# Side-chain requirements of a nanobody interface with a tRNA-binding protein

The site studied here, on a tRNA-binding protein from Alphaproteobacteria, sets hydrophobic side chains among charged groups and exposed backbone. A binder must cover the nonpolar surface while replacing the water that polar atoms lose on burial. All structures and effects described below come from computational predictions assessed at the interface, not from measurement.

Target sequence: MPDFFDIELRVGEIVKAETFAEAKKPAYKLWINFGAALGIKTSSAQITSLYTTQMLIGKLVIAVTNLEPKQVGPFISEVLLLGVDGKNDGDIILIAPDDKADIGNRVH

Starting nanobody: EVQLVESGGGLVQTGDSLRLSCAASGSTSGIKMMAWFRQAPGKQRELVARVRSSGSTYYADFAKVRFTISRDTAKQTVYLQMSSLRPEDTAVYYCAVRVSDTLYWGQGTQVTVSS

Computed backbone of the complex, before any changes:
């Protein structure tokens, strides 16, 4: 069985979001604040069906933070946001902590 | 529904300071974040700084040294103290607040910095 604790999951806050025109499927480029120690990390996310870029600013998320960076076209994706399927095909609902969670804290 | 009123913009010279204010009214319970954005002509609107209900602050790189965000919780007002202003700071500055999954916007206040 994979060891869950080898994966680092942390609270982040989306501070910038842009349409990712170069992506094969509809996606956003995201800049996510993980606090002073980790700083800003980037992600490519296919979450355009339920979220506009404006809805995402200031939103708390949970992300995997210990992956090797991945080149996605001209963009580097450093973290992976957690989400679940929504009602319709292509819907992704982001997993988030309660609002009082501290940015950068690790899931345990 | 939340209403936002910005004030404090104007025409200033390089090196000057300005203090922007934004008062929130209406259904202000549940405000999770108050923020300042700016939009220069021909550019996308960009985050300048935000303060969360916890008091935690975040600043864009260009703002970290010269700008200070603060909040008066009793007045539901957010401030942006801008110092050492430069011509590239010229923009419409927008107040924004997040309630649940909705980001509410003010009408904006113009800041113009002449050389």
């Amino acid at each position: 069985m994979p060891d869950f604790f080898d994966i680092e999951l942390r609270v982040g806050e989306i501070v910038k979001a842009e349409t990712f025109a170069e992506a094969k499927k509809p996606a956003y480029k995201l800049w996510i604040n993980f606090g002073a120690a980790l700083g800003i990390k980037t992600s490519s996310a296919q979450i355009t069906s339920l979220y506009t870029t404006q809805m995402l600013i200031g939103k708390l998320v949970i992300a995997v933070t210990n992956l090797e960076p991945k080149q996605v076209g001209p963009f580097i994706s450093e973290v992976l946001l957690l989400g679940v399927d929504g009602k319709n095909d292509g819907d992704i609902i982001l997993i988030a902590p309660d609002d009082k969670a501290d940015i950068g804290n690790r899931v345990h | 529904e939340v209403q936002l009123v910005e004030s404090g913009g104007g025409l200033v010279q390089t090196g000057d300071s300005l203090r922007l204010s934004c008062a929130a009214s209406g259904s202000t319970s549940g405000i999770k974040m108050m923020a300042w954005f700016r939009q220069a002509p021909g550019k996308q609107r960009e985050l300048v700084a935000r303060v969360r209900s916890s008091g935690s602050t975040y600043y864009a790189d260009f703002a970290k040294v010269r700008f200070t965000i603060s909040r008066d919780t009793a007045k539901q007002t957010v401030y942006l103290q801008m110092s050492s202003l430069r011509p590239e700071d010229t923009a419409v500055y927008y107040c924004a607040v997040r309630v649940s999954d909705t980001l509410y916007w003010g009408q904006g206040t113009q800041v113009t910095v002449s050389s």

Residues are numbered sequentially along each chain, not by an antibody scheme, and substitutions always refer to the binder. Each mutant is built on and compared with the reference, the most favorable design up to that point, initially the starting nanobody.

## The hydrophobic patch and the backbone around target I57

Variant Y58L behaves in the prediction as a binder equivalent to the reference, which is retained. The CDR2 tyrosine lies against target V15, N33 and I40, whereas leucine reaches only V15 and N33. A smaller hydrophobic group apparently covers this patch adequately.

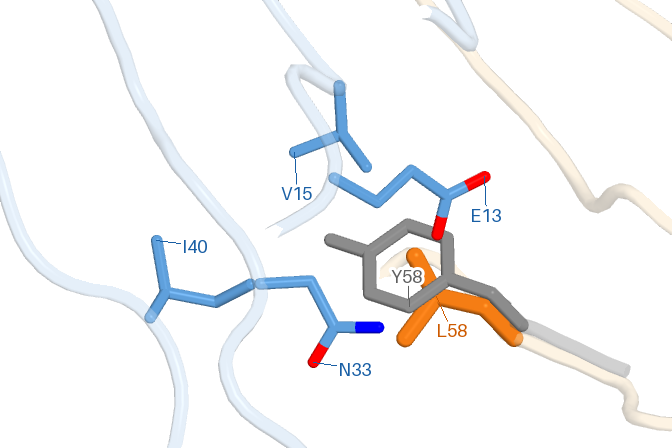
Y58L beside target E13, V15, N33 and I40, with the old side chain gray, the new one orange and target residues blue. Here and below, any dashes link polar atoms that lie close in one sampled model; some don't hold up in repeat predictions, and the text doesn't count them.

The R98Y/L103F mutant looks, by computation, like a far worse binder than the reference. In CDR3, R98 hydrogen-bonds to the backbone of target M55 and I57 and rests against G58 and K59, while binder L103 only grazes target Q54 and I57. The mutant has no reliable modelled placement. Tyrosine probably cannot reproduce the arginine's hydrogen bonds, although the phenylalanine may share responsibility.

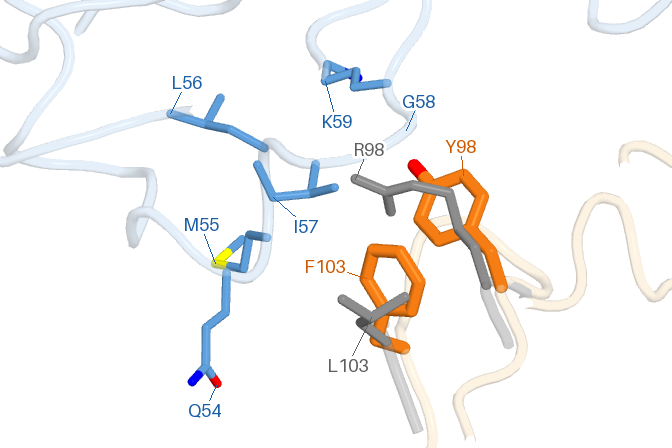
R98Y/L103F with the target segment from Q54 to K59.

If Y58H/R98S is made, the nanobody is expected to bind much more weakly. No dependable complex emerges. Histidine brings a more polar ring to the target's V15 patch, and serine is probably too short to reach the backbone that R98 engages; their effects cannot be separated.

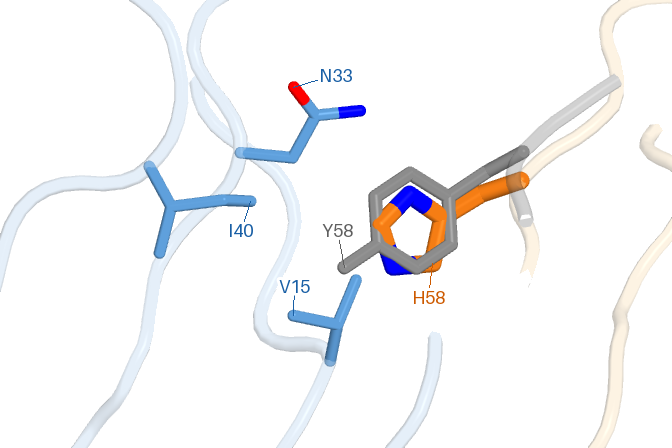
Y58H with target V15, N33 and I40.

## The charged contacts of the three CDRs

For R52E, the predicted effect on binding is strongly unfavorable. R52, in CDR2, forms a salt bridge with target E13, hydrogen-bonds to the backbone of target G58 and leans on L60. The mutant's position on the target becomes uncertain, plausibly because glutamate repels E13 and cannot donate the backbone hydrogen bond.

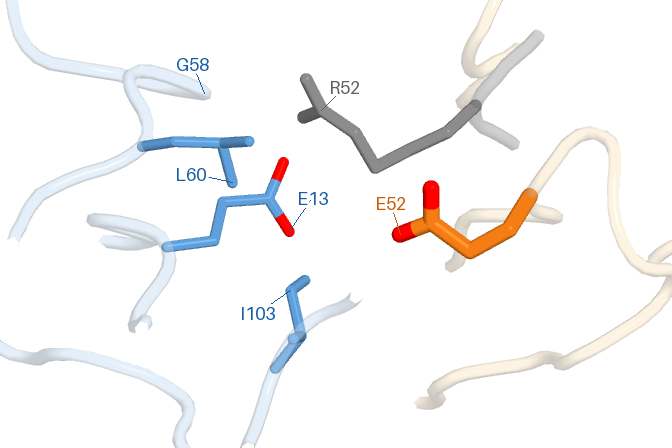
R52E among target E13, G58, L60 and I103.

With R98I, modelled binding deteriorates sharply against the reference. The complex is again ill-defined, this time after a change to R98 alone. Isoleucine offers hydrocarbon surface but nothing for the backbone carbonyls of target M55 and I57, suggesting that hydrophobic contact cannot replace those polar interactions.

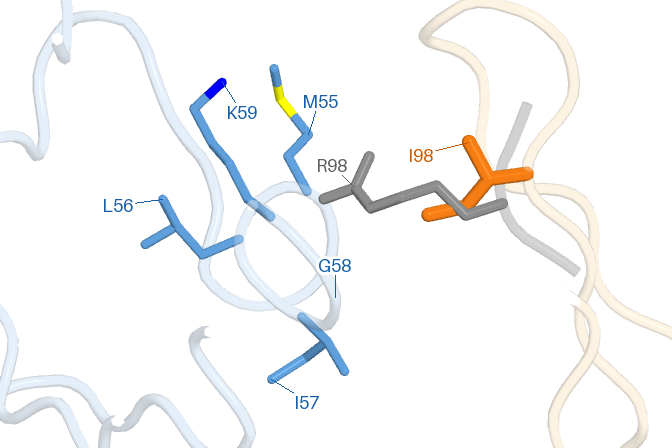
R98I facing target M55 through K59.

Variant R98F/S100G behaves as a severely compromised binder in the prediction, without a trustworthy bound arrangement. Binder S100 has no persistent target contact, though glycine could loosen CDR3. Phenylalanine, like isoleucine, lacks a side-chain donor for the target backbone, which is a likely but unisolated cause.

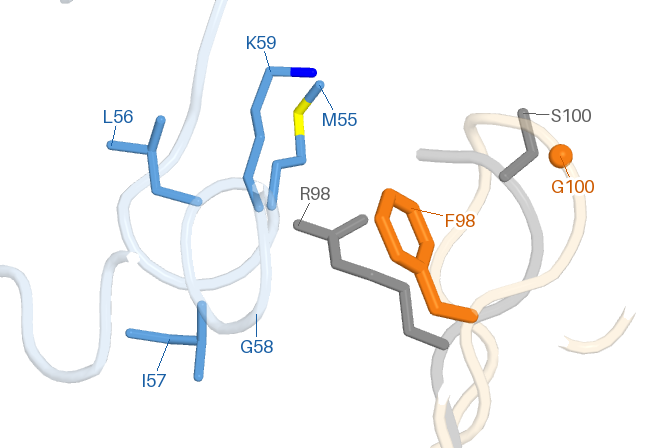
R98F/S100G alongside target M55 through K59.

The K32Y mutant looks like a worse binder than the reference when modelled. In CDR1, tyrosine still touches target D99 but gives up the lysine's salt bridge to it. Elsewhere, binder R52 loses its hydrogen bond to target G58, and binder R98 its contact with target G58 and K59. The ion pair may therefore help seat the neighboring loops.

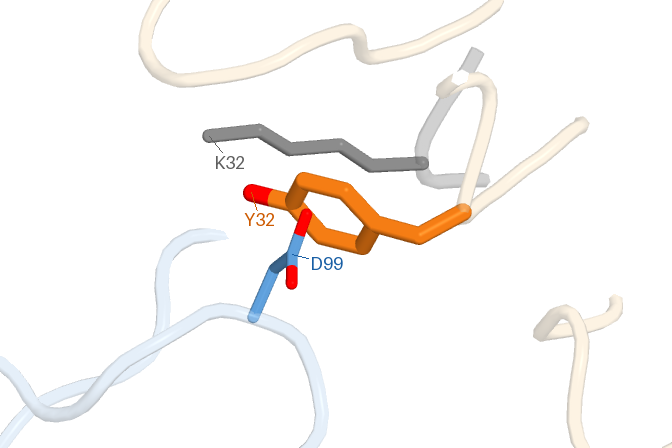
K32Y next to target D99.

## The CDR2 face and its CDR3 neighbors

If Y58F is made, the nanobody is predicted to bind about equally well, so the reference stands. Phenylalanine preserves the contacts with target V15, N33 and I40. As with leucine, the tyrosine hydroxyl appears dispensable.

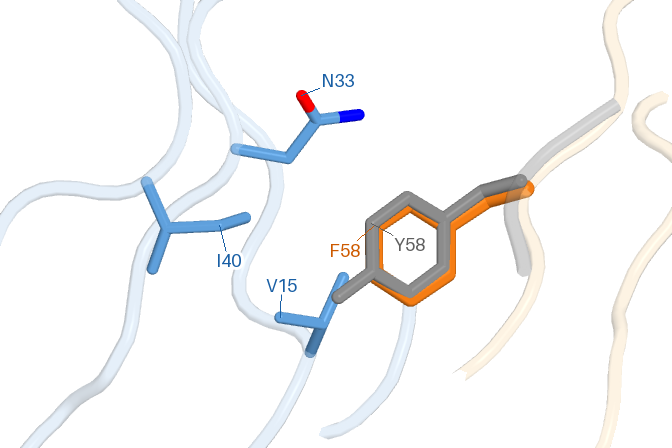
Y58F against target V15, N33 and I40.

For S54T/Y58W, the computed effect on binding is favorable, and this mutant becomes the reference. Binder S54 has no lasting target contact, while threonine just brushes target K100. Tryptophan meets the same V15, N33 and I40 as tyrosine, and its larger ring may cover them more fully. Neither substitution is tested alone, so the gain belongs to the pair.

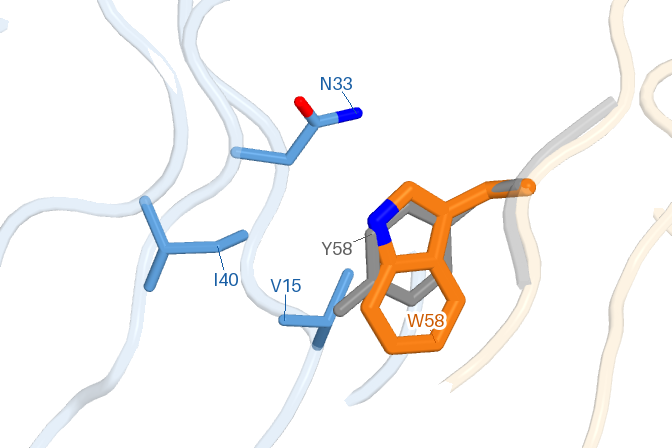
Y58W with target V15, N33 and I40.

With R52Y/R98W, predicted binding falls far below that of the new reference. No convincing complex is found. The aromatic rings remove both the R52 charge facing target E13 and the R98 guanidinium facing the backbone of target M55 and I57. Either loss could suffice, given the earlier single substitutions at these positions.

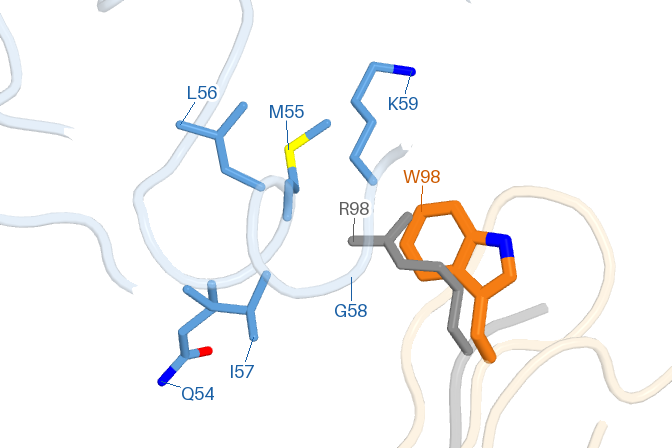
R98W, laid onto the earlier design's pose, with target Q54 through K59.

Variant R50I/W58P behaves computationally as a badly compromised binder. R50, in CDR2, lies against target E13 and forms a salt bridge with it, which isoleucine cannot do. Proline removes the ring covering target V15, N33 and I40 and may distort the binder's strand. The mutant cannot be placed reliably, and either change may be responsible.

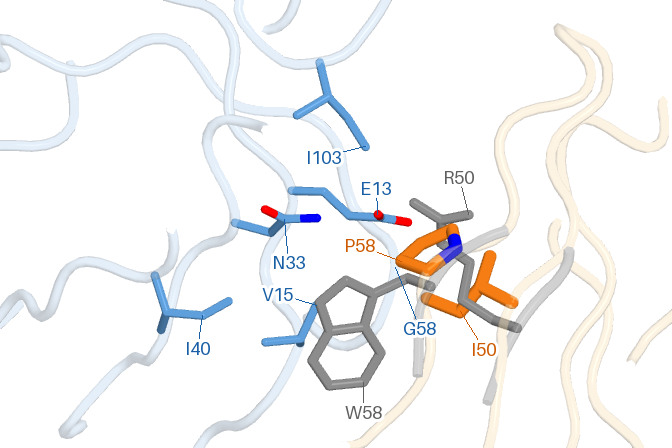
R50I/W58P near target E13, V15, N33 and I40.

The R52W mutant looks like a far worse binder than the reference in the model, and its docking is unresolved. Tryptophan could in principle lie against target L60, but it has no charge to offer E13. Together with R52E, this suggests that avoiding repulsion is insufficient and that the arginine contributes positively.

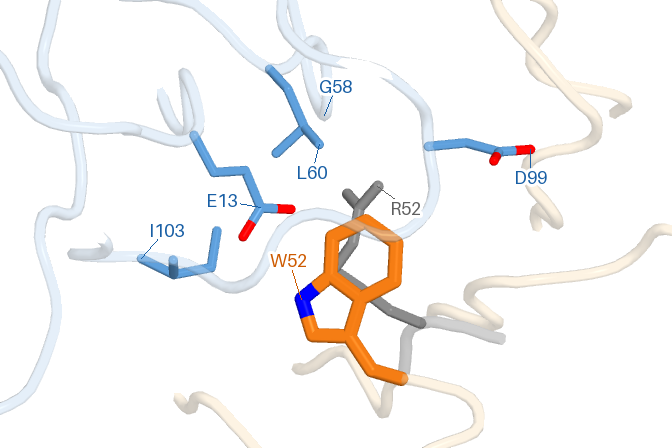
R52W among target E13, G58, L60 and D99.

If W58R is made, the nanobody is expected to bind far more weakly. Arginine keeps contact with target V15 but leaves N33 and I40. Binder T54 settles against target K100, yet the binder's L47, R52 and R98 separate from target V15, L60 and G58, respectively. A charged group seems poorly suited to a patch that accepts leucine and aromatic rings, even with target E13 nearby.

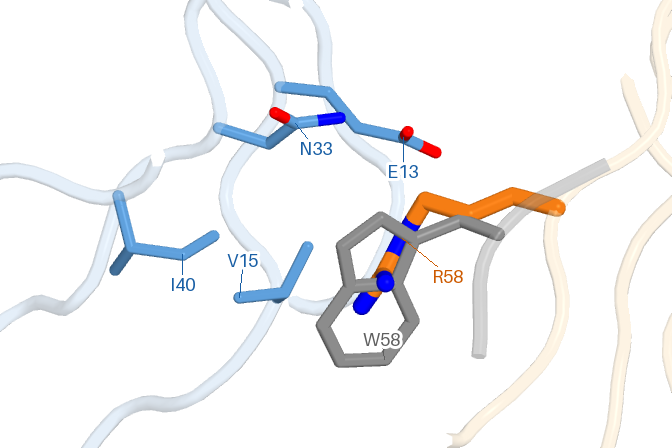
W58R beside target E13, V15, N33 and I40.

For R52L/D101Y, the predicted effect is heavily unfavorable. Leucine cannot maintain the R52 salt bridge to target E13, and tyrosine cannot maintain the one between binder D101, in CDR3, and target K59. The resulting complex is too uncertain to interpret. Because other R52 replacements are damaging alone, this says little about D101 itself.

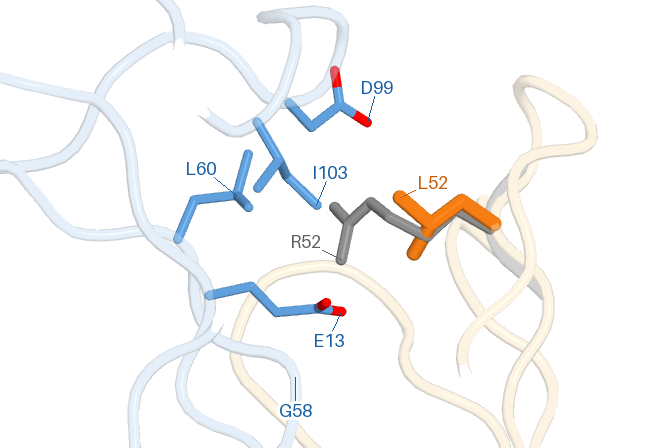
R52L, laid onto the earlier design's pose, with target E13, G58, L60 and D99.

With R50Y/L103Y, computed binding deteriorates greatly, and no well-supported binding mode remains. The first tyrosine removes a positive charge from beside target E13; the second enlarges a CDR3 residue at the edge of the interface, near target Q54. The lost salt bridge is a plausible cause, but crowding cannot be excluded.

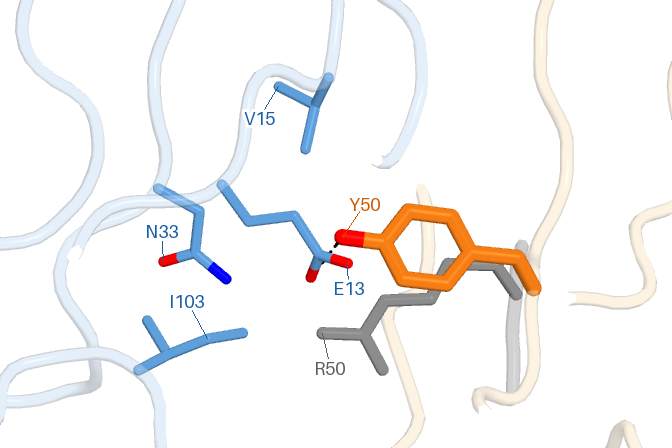
R50Y with target E13, V15, N33 and I103.

## The basic side chains at target M55, I57 and E13

Variant R98K behaves as an improved binder in the prediction and becomes the reference, carrying S54T/Y58W with it. Lysine retains the hydrogen bonds to the backbone of target M55 and I57 and the contact with G58, although it no longer touches K59. Framework residue W105 of the binder gains a hydrogen bond to target Q54. Unlike the uncharged replacements, lysine remains a flexible cationic donor, and its smaller tip may let the binder settle closer to Q54.

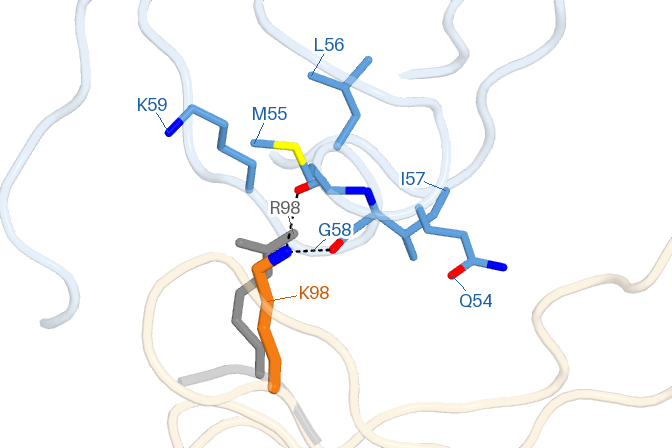
R98K with the target segment from Q54 to K59.

The R50Y/R52K mutant looks, as modelled, like a far worse binder than this reference. Y50 touches target E13 and hydrogen-bonds to it and to N33, but K52 leaves target E13, G58 and L60 and merely skims target A101 and I103. The binder's K32 and M33 also lose close contact with target D99 and G58, respectively, and its W105 hydrogen bond to Q54 disappears. Neutral hydrogen bonds apparently do not compensate for the lost salt bridges to E13. Keeping a positive charge at binder position 52 is not enough in this combination, though lysine is untested there alone.

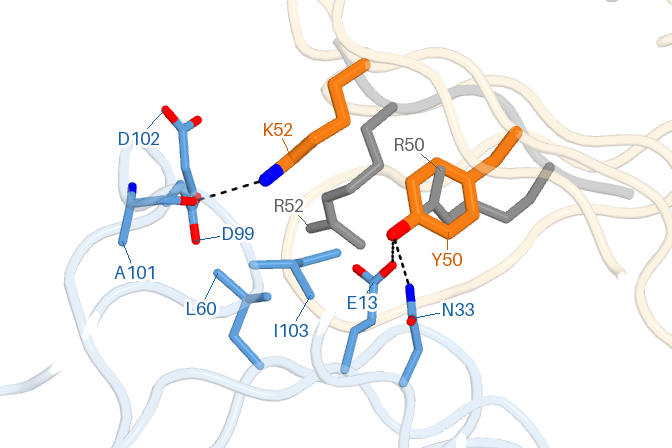
R50Y/R52K among target E13, N33, L60, A101 and I103.

## The interface as a whole

The best design overall is S54T/Y58W/R98K, which has a confidently modelled interface and is predicted to bind far better than the starting nanobody.

Final sequence: EVQLVESGGGLVQTGDSLRLSCAASGSTSGIKMMAWFRQAPGKQRELVARVRSTGSTWYADFAKVRFTISRDTAKQTVYLQMSSLRPEDTAVYYCAVKVSDTLYWGQGTQVTVSS

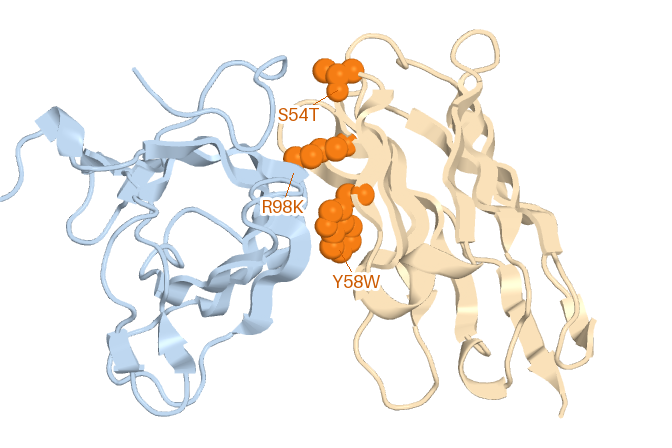
The final complex, with the target pale blue, the binder pale orange and the side chains that differ from the start as orange spheres.

The predictions favor a binder that meets this target's acidic residues with positive charge: arginines at positions 50 and 52 for target E13, and lysine at 32 for target D99. The evidence is firmest for R52, since R50 changes only in combination. Position 98 calls for a long cationic donor to the backbone of target M55 and I57, with lysine preferred to arginine. Position 58 suits an uncharged, hydrophobic side chain over target V15, N33 and I40, and tryptophan paired with binder T54 fares best.

Around these positions, the binder's M33, F37 and L47 rest on target G58, I57 and V15, respectively, its D101 pairs with target K59, and its L103 and W105 meet target Q54, though none is tested individually. The predictions argue against acidic or aromatic residues at 52, hydrophobic ones at 98, arginine at 58, and exchanging salt bridges for aromatic bulk.